# Editing a minibinder against the amidohydrolase RutB

The target is peroxyureidoacrylate/ureidoacrylate amidohydrolase RutB from Bacillota: MNDTVLIIIDIQNMYFEEGSYKLFDADEASLKAAKILNHFRSKNLPVIYIKHLFKDNKITKQELMRKCEIHKNVMPVHGETIIEKNYPSSFLNTDLKTCLDDLKASKLVVAGMMSHMCIDTTVRAAQNYGYDVTVLEDACTTKNLNTKNGEIHASVVHDVFMASLNGTFARVMTVDEYIGAENQQ

The starting design is a 69-residue minibinder: MSEEKKETVKEFYYLMKEQYKLLKKVSPDLSKETINKIFRRYFDYQVDKMGLSDLSPEFLNMIFELAKQ

Co-folded model of the target and the binder:
């Protein structure tokens, strides 16, 4: 337990708003993320937030800052680390690896957005570093993707990416499955 | 206390009420003691973030208890 870190990726206001980048079931996924967050807090286990620095020159800087804020459902507290990134992988050009080394982390629990992008890239990079990774699929979500043959619904995109990660790169499970397994120890 | 600061305190109070309700809704299996400890961490964080650290401990504790109903 003391070698496990929760990583909450990109649960930010932009993903919850109509006329922006609202994701499928974003509210539901964030409530599941809040549940695992409360679990880690109840056990005094470390939490790291990844905050993506979105760029948009069509709105004011104040509006962009508000859209980039971490969503209220998973709001940080003192002692929880916030790492900003500019690329999909949470490791690329960030202090994440250094922070994890300082914590002597070997196990990562991952929640957040988007399943096909920042979750996917971060989990694969974490496995390359040798971390034992758990992805909480019901605390992740994504968007529809367009193909030559039509639009693929976000739930299908999500399921395919979770299936792709499961086994080789991570153990994929729900928040309740994770908490249930931890409480039996 | 200035009118601007009184408005900030109102915003803080309603945010604390909302966050406490969320905590109880999302994690109903946690004990009241654990929920209060988690809520205290969030409360103290928001006091600092909203510039309310200069309010008396007695006043802040009153808001803390009122937000929980």
């Amino acid at each position: 337990m003391n070698d496990t870190v929760l990583i909450i990726i990109d649960i930010q206001n932009m993903y919850f708003e109509e006329g922006s980048y609202k994701l499928f079931d974003a509210d539901e996924a964030s409530l599941k993320a809040a549940k695992i967050l409360n679990h880690f807090r109840s056990k005094n286990l470390p939490v790291i937030y990844i905050k993506h620095l979105f760029k948009d020159n069509k709105i004011t800087k104040q509006e962009l800052m508000r859209k980039c804020e971490i969503h209220k459902n998973v709001m940080p507290v003192h002692g929880e680390t916030i790492i900003e990134k500019n690329y999909p992988s949470s490791f690329l050009n960030t202090d994440l690896k250094t922070c994890l080394d300082d914590l002597k982390a070997s196990k990562l629990v991952v929640a957040g957005m988007m399943s096909h992008m920042c979750i996917d890239t971060t989990v694969r990079a974490a496995q390359n570093y040798g971390y034992d990774v758990t992805v909480l699929e019901d605390a992740c979500t994504t968007k529809n993707l367009n193909t030559k043959n039509g639009e693929i619904h976000a739930s299908v995109v999500h399921d395919v990416f979770m299936a792709s990660l499961n086994g080789t790169f991570a153990r994929v499970m729900t928040v309740d499955e994770y908490i249930g397994a931890e409480n039996q120890q | 206390m200035s009118e601007e600061k009184k408005e900030t305190v109102k915003e803080f109070y309603y945010l604390m009420k909302e966050q406490y309700k969320l905590l109880k809704k999302v994690s109903p299996d946690l004990s009241k003691e654990t929920i209060n400890k988690i809520f205290r961490r969030y409360f103290d964080y928001q006091v600092d973030k909203m510039g309310l650290s200069d309010l008396s401990p007695e006043f802040l504790n009153m808001i803390f208890e009122l937000a929980k109903q």

The site has two parts. A target helix presents L31, A34, K35, N38, R41 and S42, while a neighbouring target loop presents K72, N73, the nonpolar run of M75, P76 and V77, and then H78. The binder's first two helices lie across both parts.

Nothing here is measured: every structure and outcome comes from computational prediction. Each candidate is made from, and compared with, the best design so far, called the template. Edits are always to the binder, and target residues are marked as such.

## 1. K25R + D44E

K25R + D44E leaves predicted affinity about the same. K25, in helix 1, only grazes target L31, and arginine finds no lasting partner. In helix 2, either acid at position 44 merely brushes target H78. The starting design remains the template.

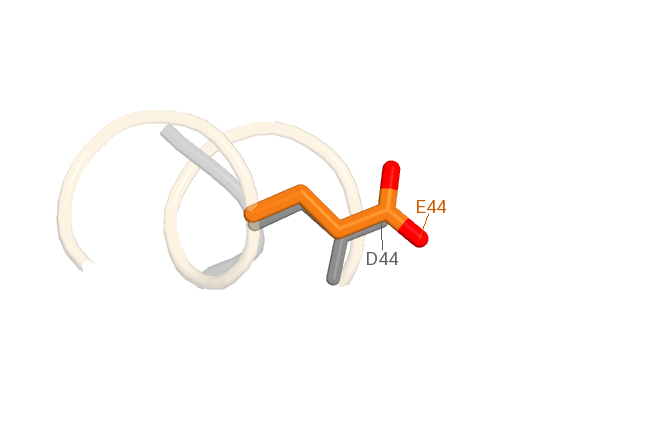
D44E, with the old side chain gray and the new one orange; target residues, blue in other close-ups, are too distant to appear. Dashes in these pictures mark polar contacts in a single prediction; the text goes by what most predictions agree on, which may be fewer bonds.

## 2. I38D + D48E

With I38D + D48E, predicted affinity falls sharply. I38 in helix 2 rests against target N38, R41 and S42, whereas aspartate hardly reaches target R41. E48 keeps the hydrogen bond to target H78 but loses the packing. Putting a short, charged group in a well-packed position is the likelier cost, although the edits are not separated.

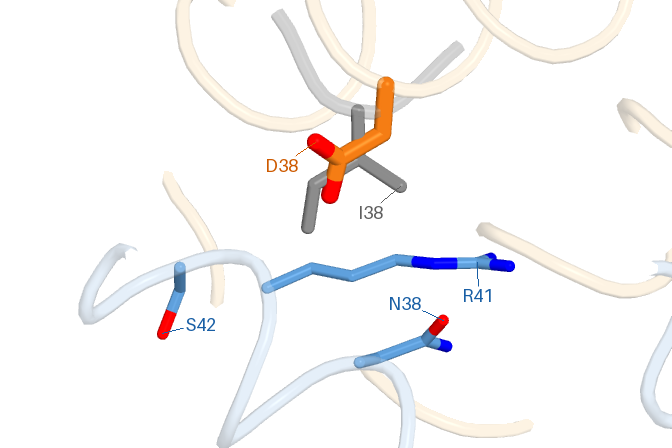
I38D beside target N38, R41 and S42.

## 3. Y45A

Y45A is expected to be a much weaker binder. The tyrosine, in helix 2, spans target P76, V77 and H78, while alanine reaches only the last two. Binder S27 also loses its hold on target N38. A methyl group apparently cannot replace the broad face that a ring offers this loop.

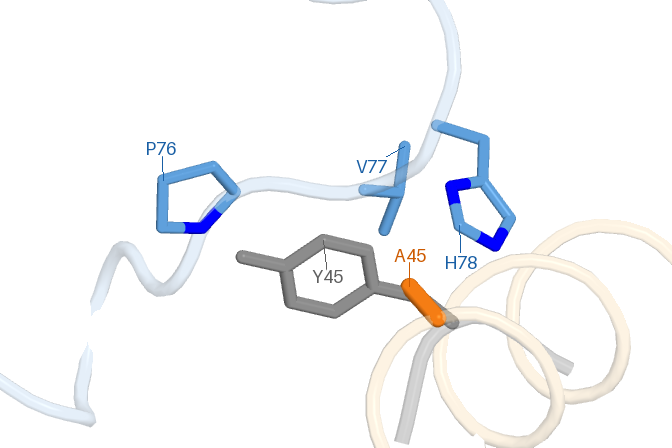
Y45A with target P76, V77 and H78.

## 4. Q46A

Q46A outperforms the template in silico and replaces it. Q46 in helix 2 only skims target M75, and alanine makes no persistent contact, but binder Q19 now settles against that methionine. Trimming a marginal polar side chain may let a neighbour fit more closely.

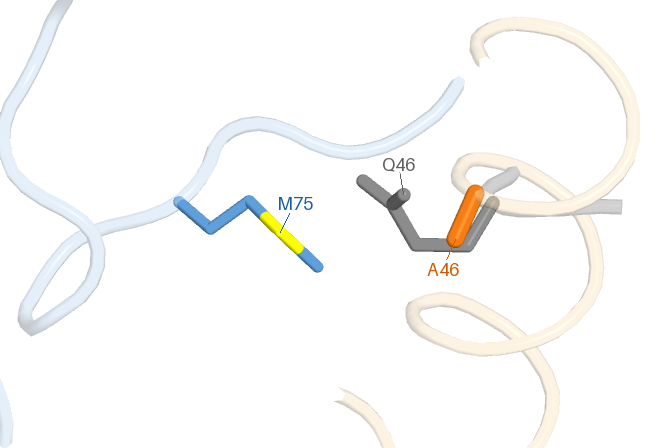
Q46A near target M75.

## 5. L22R + T34N

Predicted affinity is lower for L22R + T34N. L22 in helix 1 lies against target N73; arginine hydrogen-bonds to it instead, but brings positive charge close to target K72. Position 34 touches target S42 either way. Despite new contacts along the target helix, binder Q19 loses target M75. Charge repulsion plausibly contributes.

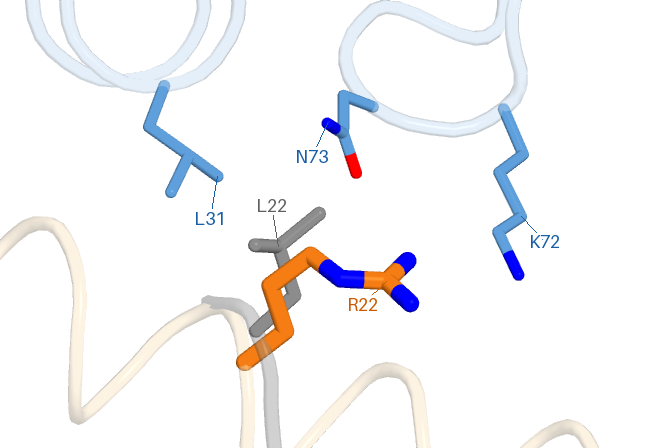
L22R among target L31, K72 and N73.

## 6. E18K

E18K underperforms in silico. E18 in helix 1 forms a salt bridge with target K72, and the lysine has no stable partner. This single edit suggests that a positive side chain is a poor match for the target lysine opposite it.

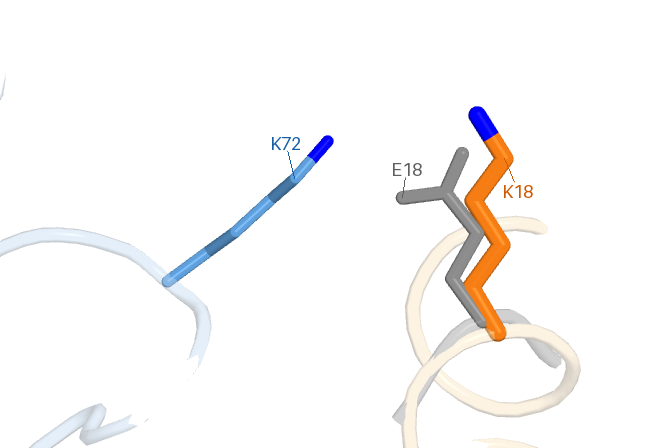
E18K and target K72.

## 7. E18Q + Y42F

For E18Q + Y42F, predicted affinity is far lower. The binder cannot be placed reliably, so its new contacts are unknown. In the template, E18 pairs with target K72, while Y42 in helix 2 hydrogen-bonds to target R41 and leans on target R41, M75 and V77. Losing the charge, the hydroxyl or both could be responsible.

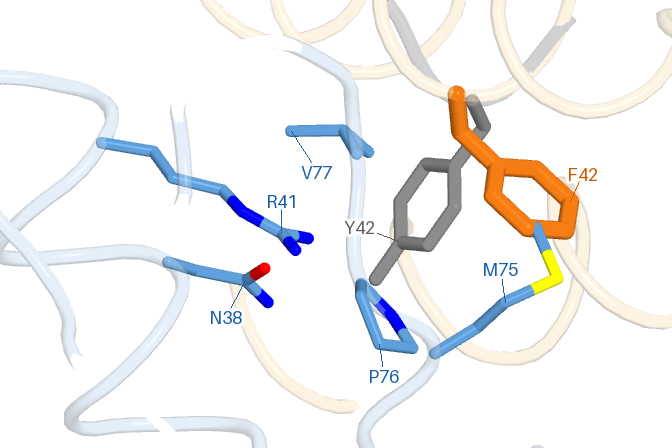
Y42F, laid onto the template's pose, with target N38, R41, M75, P76 and V77.

## 8. R41E + Y42R

With R41E + Y42R, predicted affinity rises, and both edits join Q46A in the template. Binder position 41 gives up a salt bridge to target E80 and a hydrogen bond to the backbone of target H78. It keeps touching target V77, and no longer holds a positive charge near target R41.

The new R42 hydrogen-bonds to target N38, and binder K37 gains hydrogen bonds to target N44 and the backbone of target R41. Since R42 itself sits near that target arginine, relief of repulsion is at best a partial explanation; the rearranged hydrogen bonds may also help.

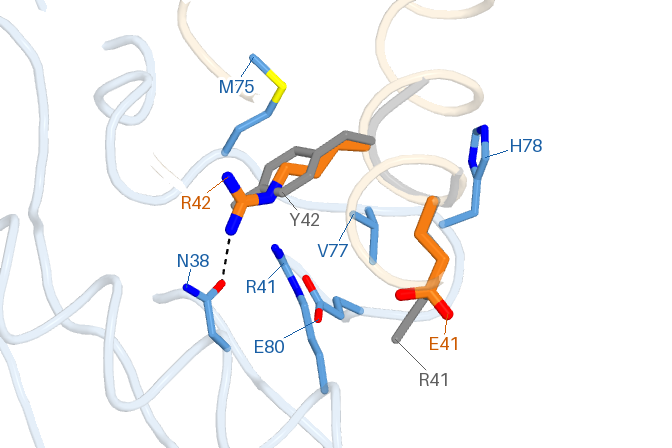
R41E + Y42R with target N38, R41, M75, V77, H78 and E80.

## 9. L23I + V26L

L23I + V26L is expected to be a weaker binder. In helix 1, L23 sits against target N38, which isoleucine scarcely reaches. L26 meets target L31, A34 and K35, just as valine does. Both edits preserve hydrophobicity, so shape probably matters here, through either branching at 23 or bulk at 26.

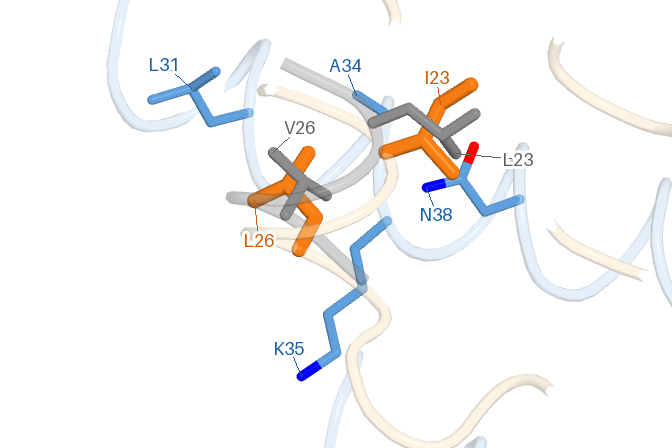
L23I + V26L facing target L31, A34, K35 and N38.

## 10. E18Y + I38Q

Predicted affinity is higher with E18Y + I38Q, which becomes the template. Y18 gives up the salt bridge but still lies along target K72, and adds a hydrogen bond to target N73. Q38 trades contact with target R41 and S42 for a hydrogen bond to the backbone of target N38. Both side chains combine packing with an uncharged polar group, and either could supply the gain.

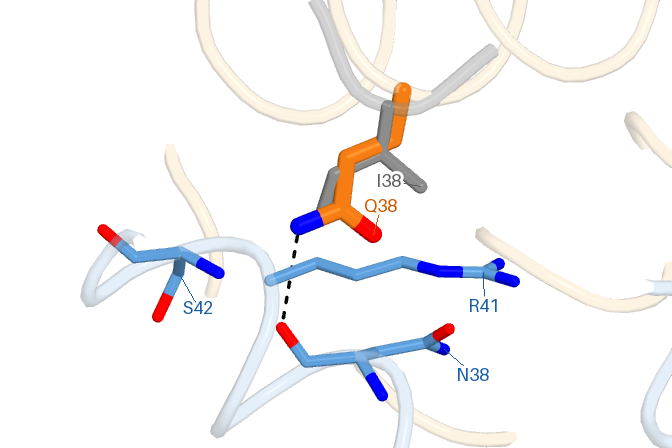
I38Q beside target N38, R41 and S42.

## 11. E41D + K49Y

E41D + K49Y performs much like the template in silico and is not kept. The shorter acid still reaches target V77. K49 in helix 2 has a salt bridge to target E69, which tyrosine only brushes, so that ion pair seems dispensable.

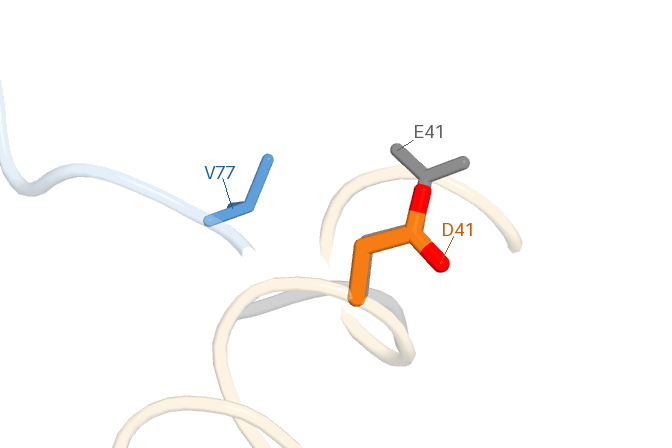
E41D next to target V77.

## 12. Y18E + R40L

Under Y18E + R40L, predicted affinity holds steady, and the template stands. Glutamate restores the salt bridge to target K72 in place of the tyrosine's contacts, while position 40 stays out of the interface. The two ways of engaging the loop appear roughly equivalent, which cautions against crediting tyrosine alone for candidate 10.

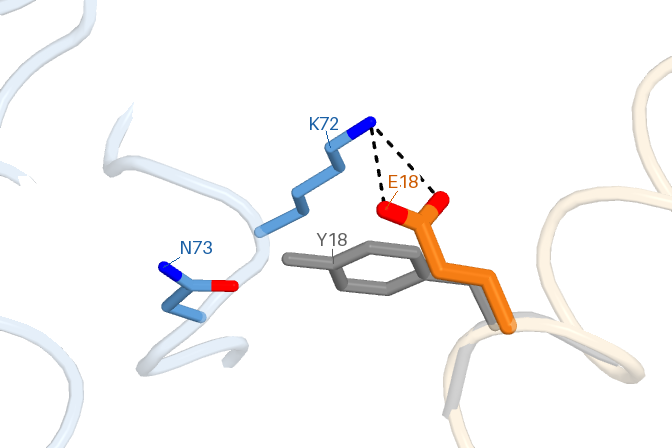
Y18E with target K72 and N73.

## 13. M62E

M62E makes no appreciable difference to predicted affinity and is not adopted. Position 62 lies in helix 3, where neither methionine nor glutamate maintains contact with the target.

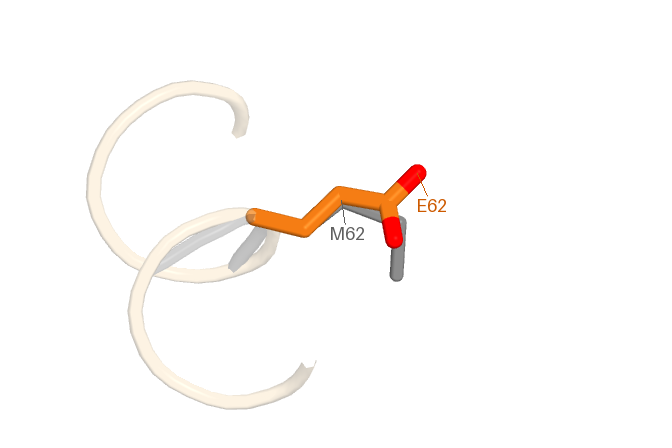
M62E, with no target residue near enough to draw.

## 14. Q38L + R42K

Q38L + R42K is expected to bind about as well as the template, which stays. Leucine loses the backbone hydrogen bond but rests on target N38 and R41. Lysine keeps target M75 while losing target V77 and the hydrogen bond to target N38. Added packing may offset these losses, or the bonds may be worth little.

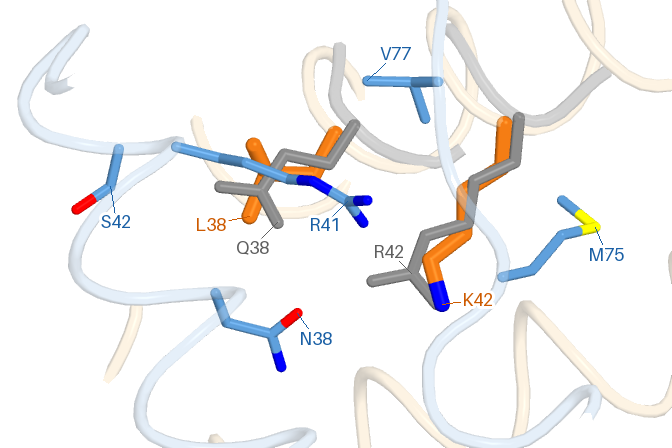
Q38L + R42K with target N38, R41, S42, M75 and V77.

## 15. Y18R + Q38E

Y18R + Q38E underperforms by a wide margin in silico. The modelled complex is too uncertain to read contacts from. In the template's arrangement, arginine would face target K72, and an acid would replace the amide that bonds to the backbone of target N38. These changes echo candidates 6 and 2, though their shares of the loss are unknown.

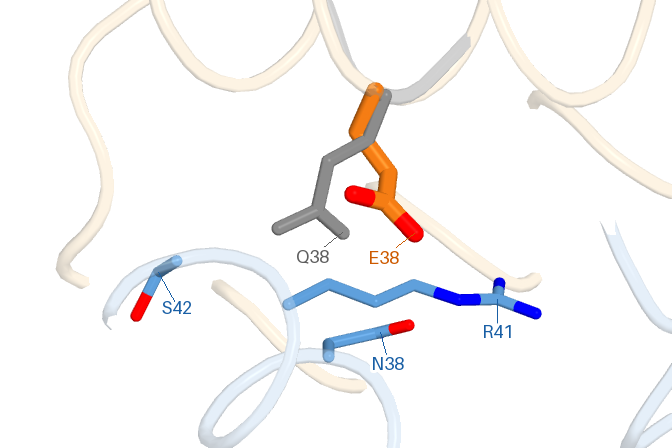
Q38E, superimposed on the template's pose, with target N38, R41 and S42.

## 16. E41D + D44Y

Predicted affinity is essentially unchanged by E41D + D44Y, and the template is retained. Aspartate again preserves contact with target V77. Even a large ring at position 44 remains at the fringe of target H78, suggesting that this position has little to offer.

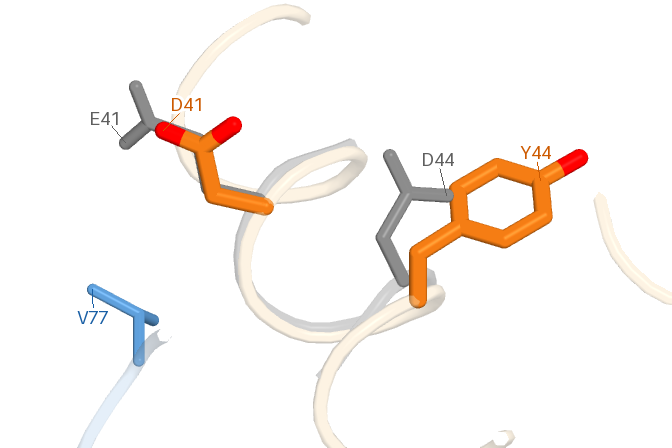
E41D + D44Y with target V77.

## 17. Y18H + E41L

Y18H + E41L matches the template in silico without displacing it. Histidine reproduces the tyrosine's contact with target K72 and its hydrogen bond to target N73. Leucine meets target V77 as glutamate does, so a negative charge at binder position 41 appears unnecessary.

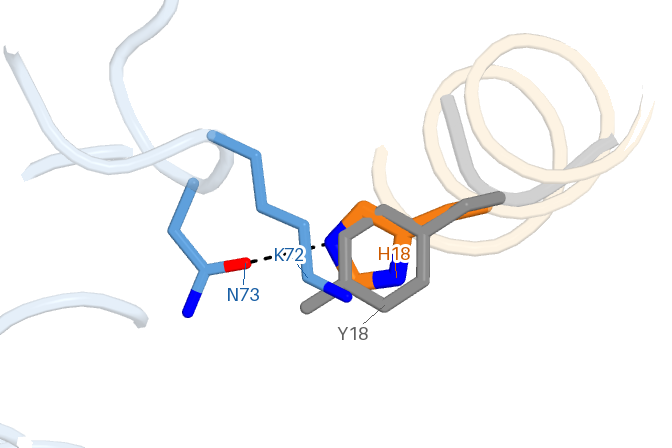
Y18H beside target K72 and N73.

## 18. Q38I + R42V

With Q38I + R42V, predicted affinity stays level, and the template is unchanged. Both hydrogen bonds to target N38 disappear, but isoleucine lies against target N38 and R41. Valine still covers target M75 and V77, without placing a positive charge near target R41. Nonpolar contact seems able to substitute for the polar arrangement.

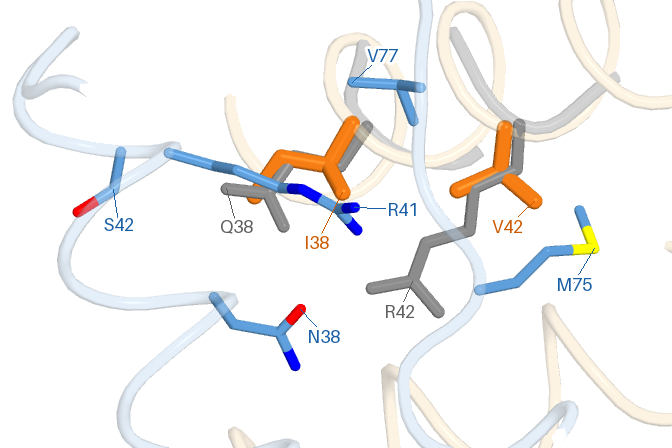
Q38I + R42V with target N38, R41, S42, M75 and V77.

## The final design and what the site asks for

The best design overall is candidate 10, which carries E18Y + I38Q + R41E + Y42R + Q46A: MSEEKKETVKEFYYLMKYQYKLLKKVSPDLSKETINKQFRERFDYAVDKMGLSDLSPEFLNMIFELAKQ

Its predicted affinity is far higher than that of the start, and its interface is modelled with confidence.

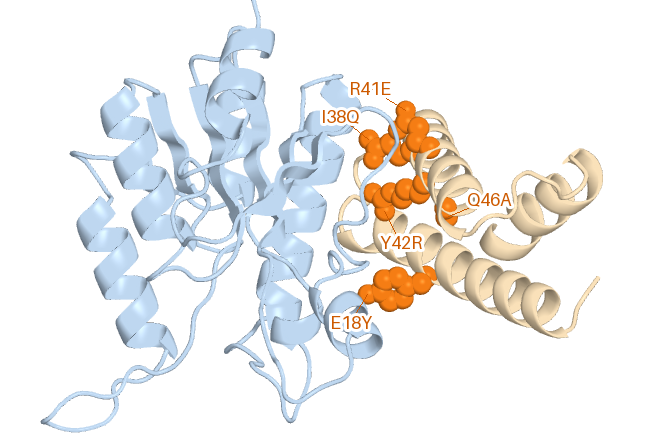
The whole final complex, with the target pale blue, the binder pale orange and side chains that differ from the start as orange spheres.

On the target loop, the predictions favor a broad side chain at binder position 45, where tyrosine covers target M75 through H78 and truncation alone is very costly. Nearby, alanine is preferred to glutamine at 46, and binder D48 hydrogen-bonds to target H78. Binder L15, Q19 and L22 line the region of target K72 and N73. Position 18 engages that region about equally well with tyrosine, histidine or glutamate.

On the target helix, binder V26 meets target L31, A34 and K35, and binder S27 hydrogen-bonds to target N38. The original L23 and V26 fare better than their joint replacement. In the combinations tried, position 38 accepts glutamine, leucine or isoleucine, all uncharged and large enough to pack. Position 42 accepts arginine, lysine or valine, and 41 accepts an acid or leucine. Edits at 25, 40, 44, 49 and 62 show little effect.

The predictions argue against shrinking Y45 and against positive charge facing target K72, most clearly at binder position 18 and possibly at 22. They also disfavor an acid at binder position 38, even with target R41 nearby, although that warning rests on paired edits.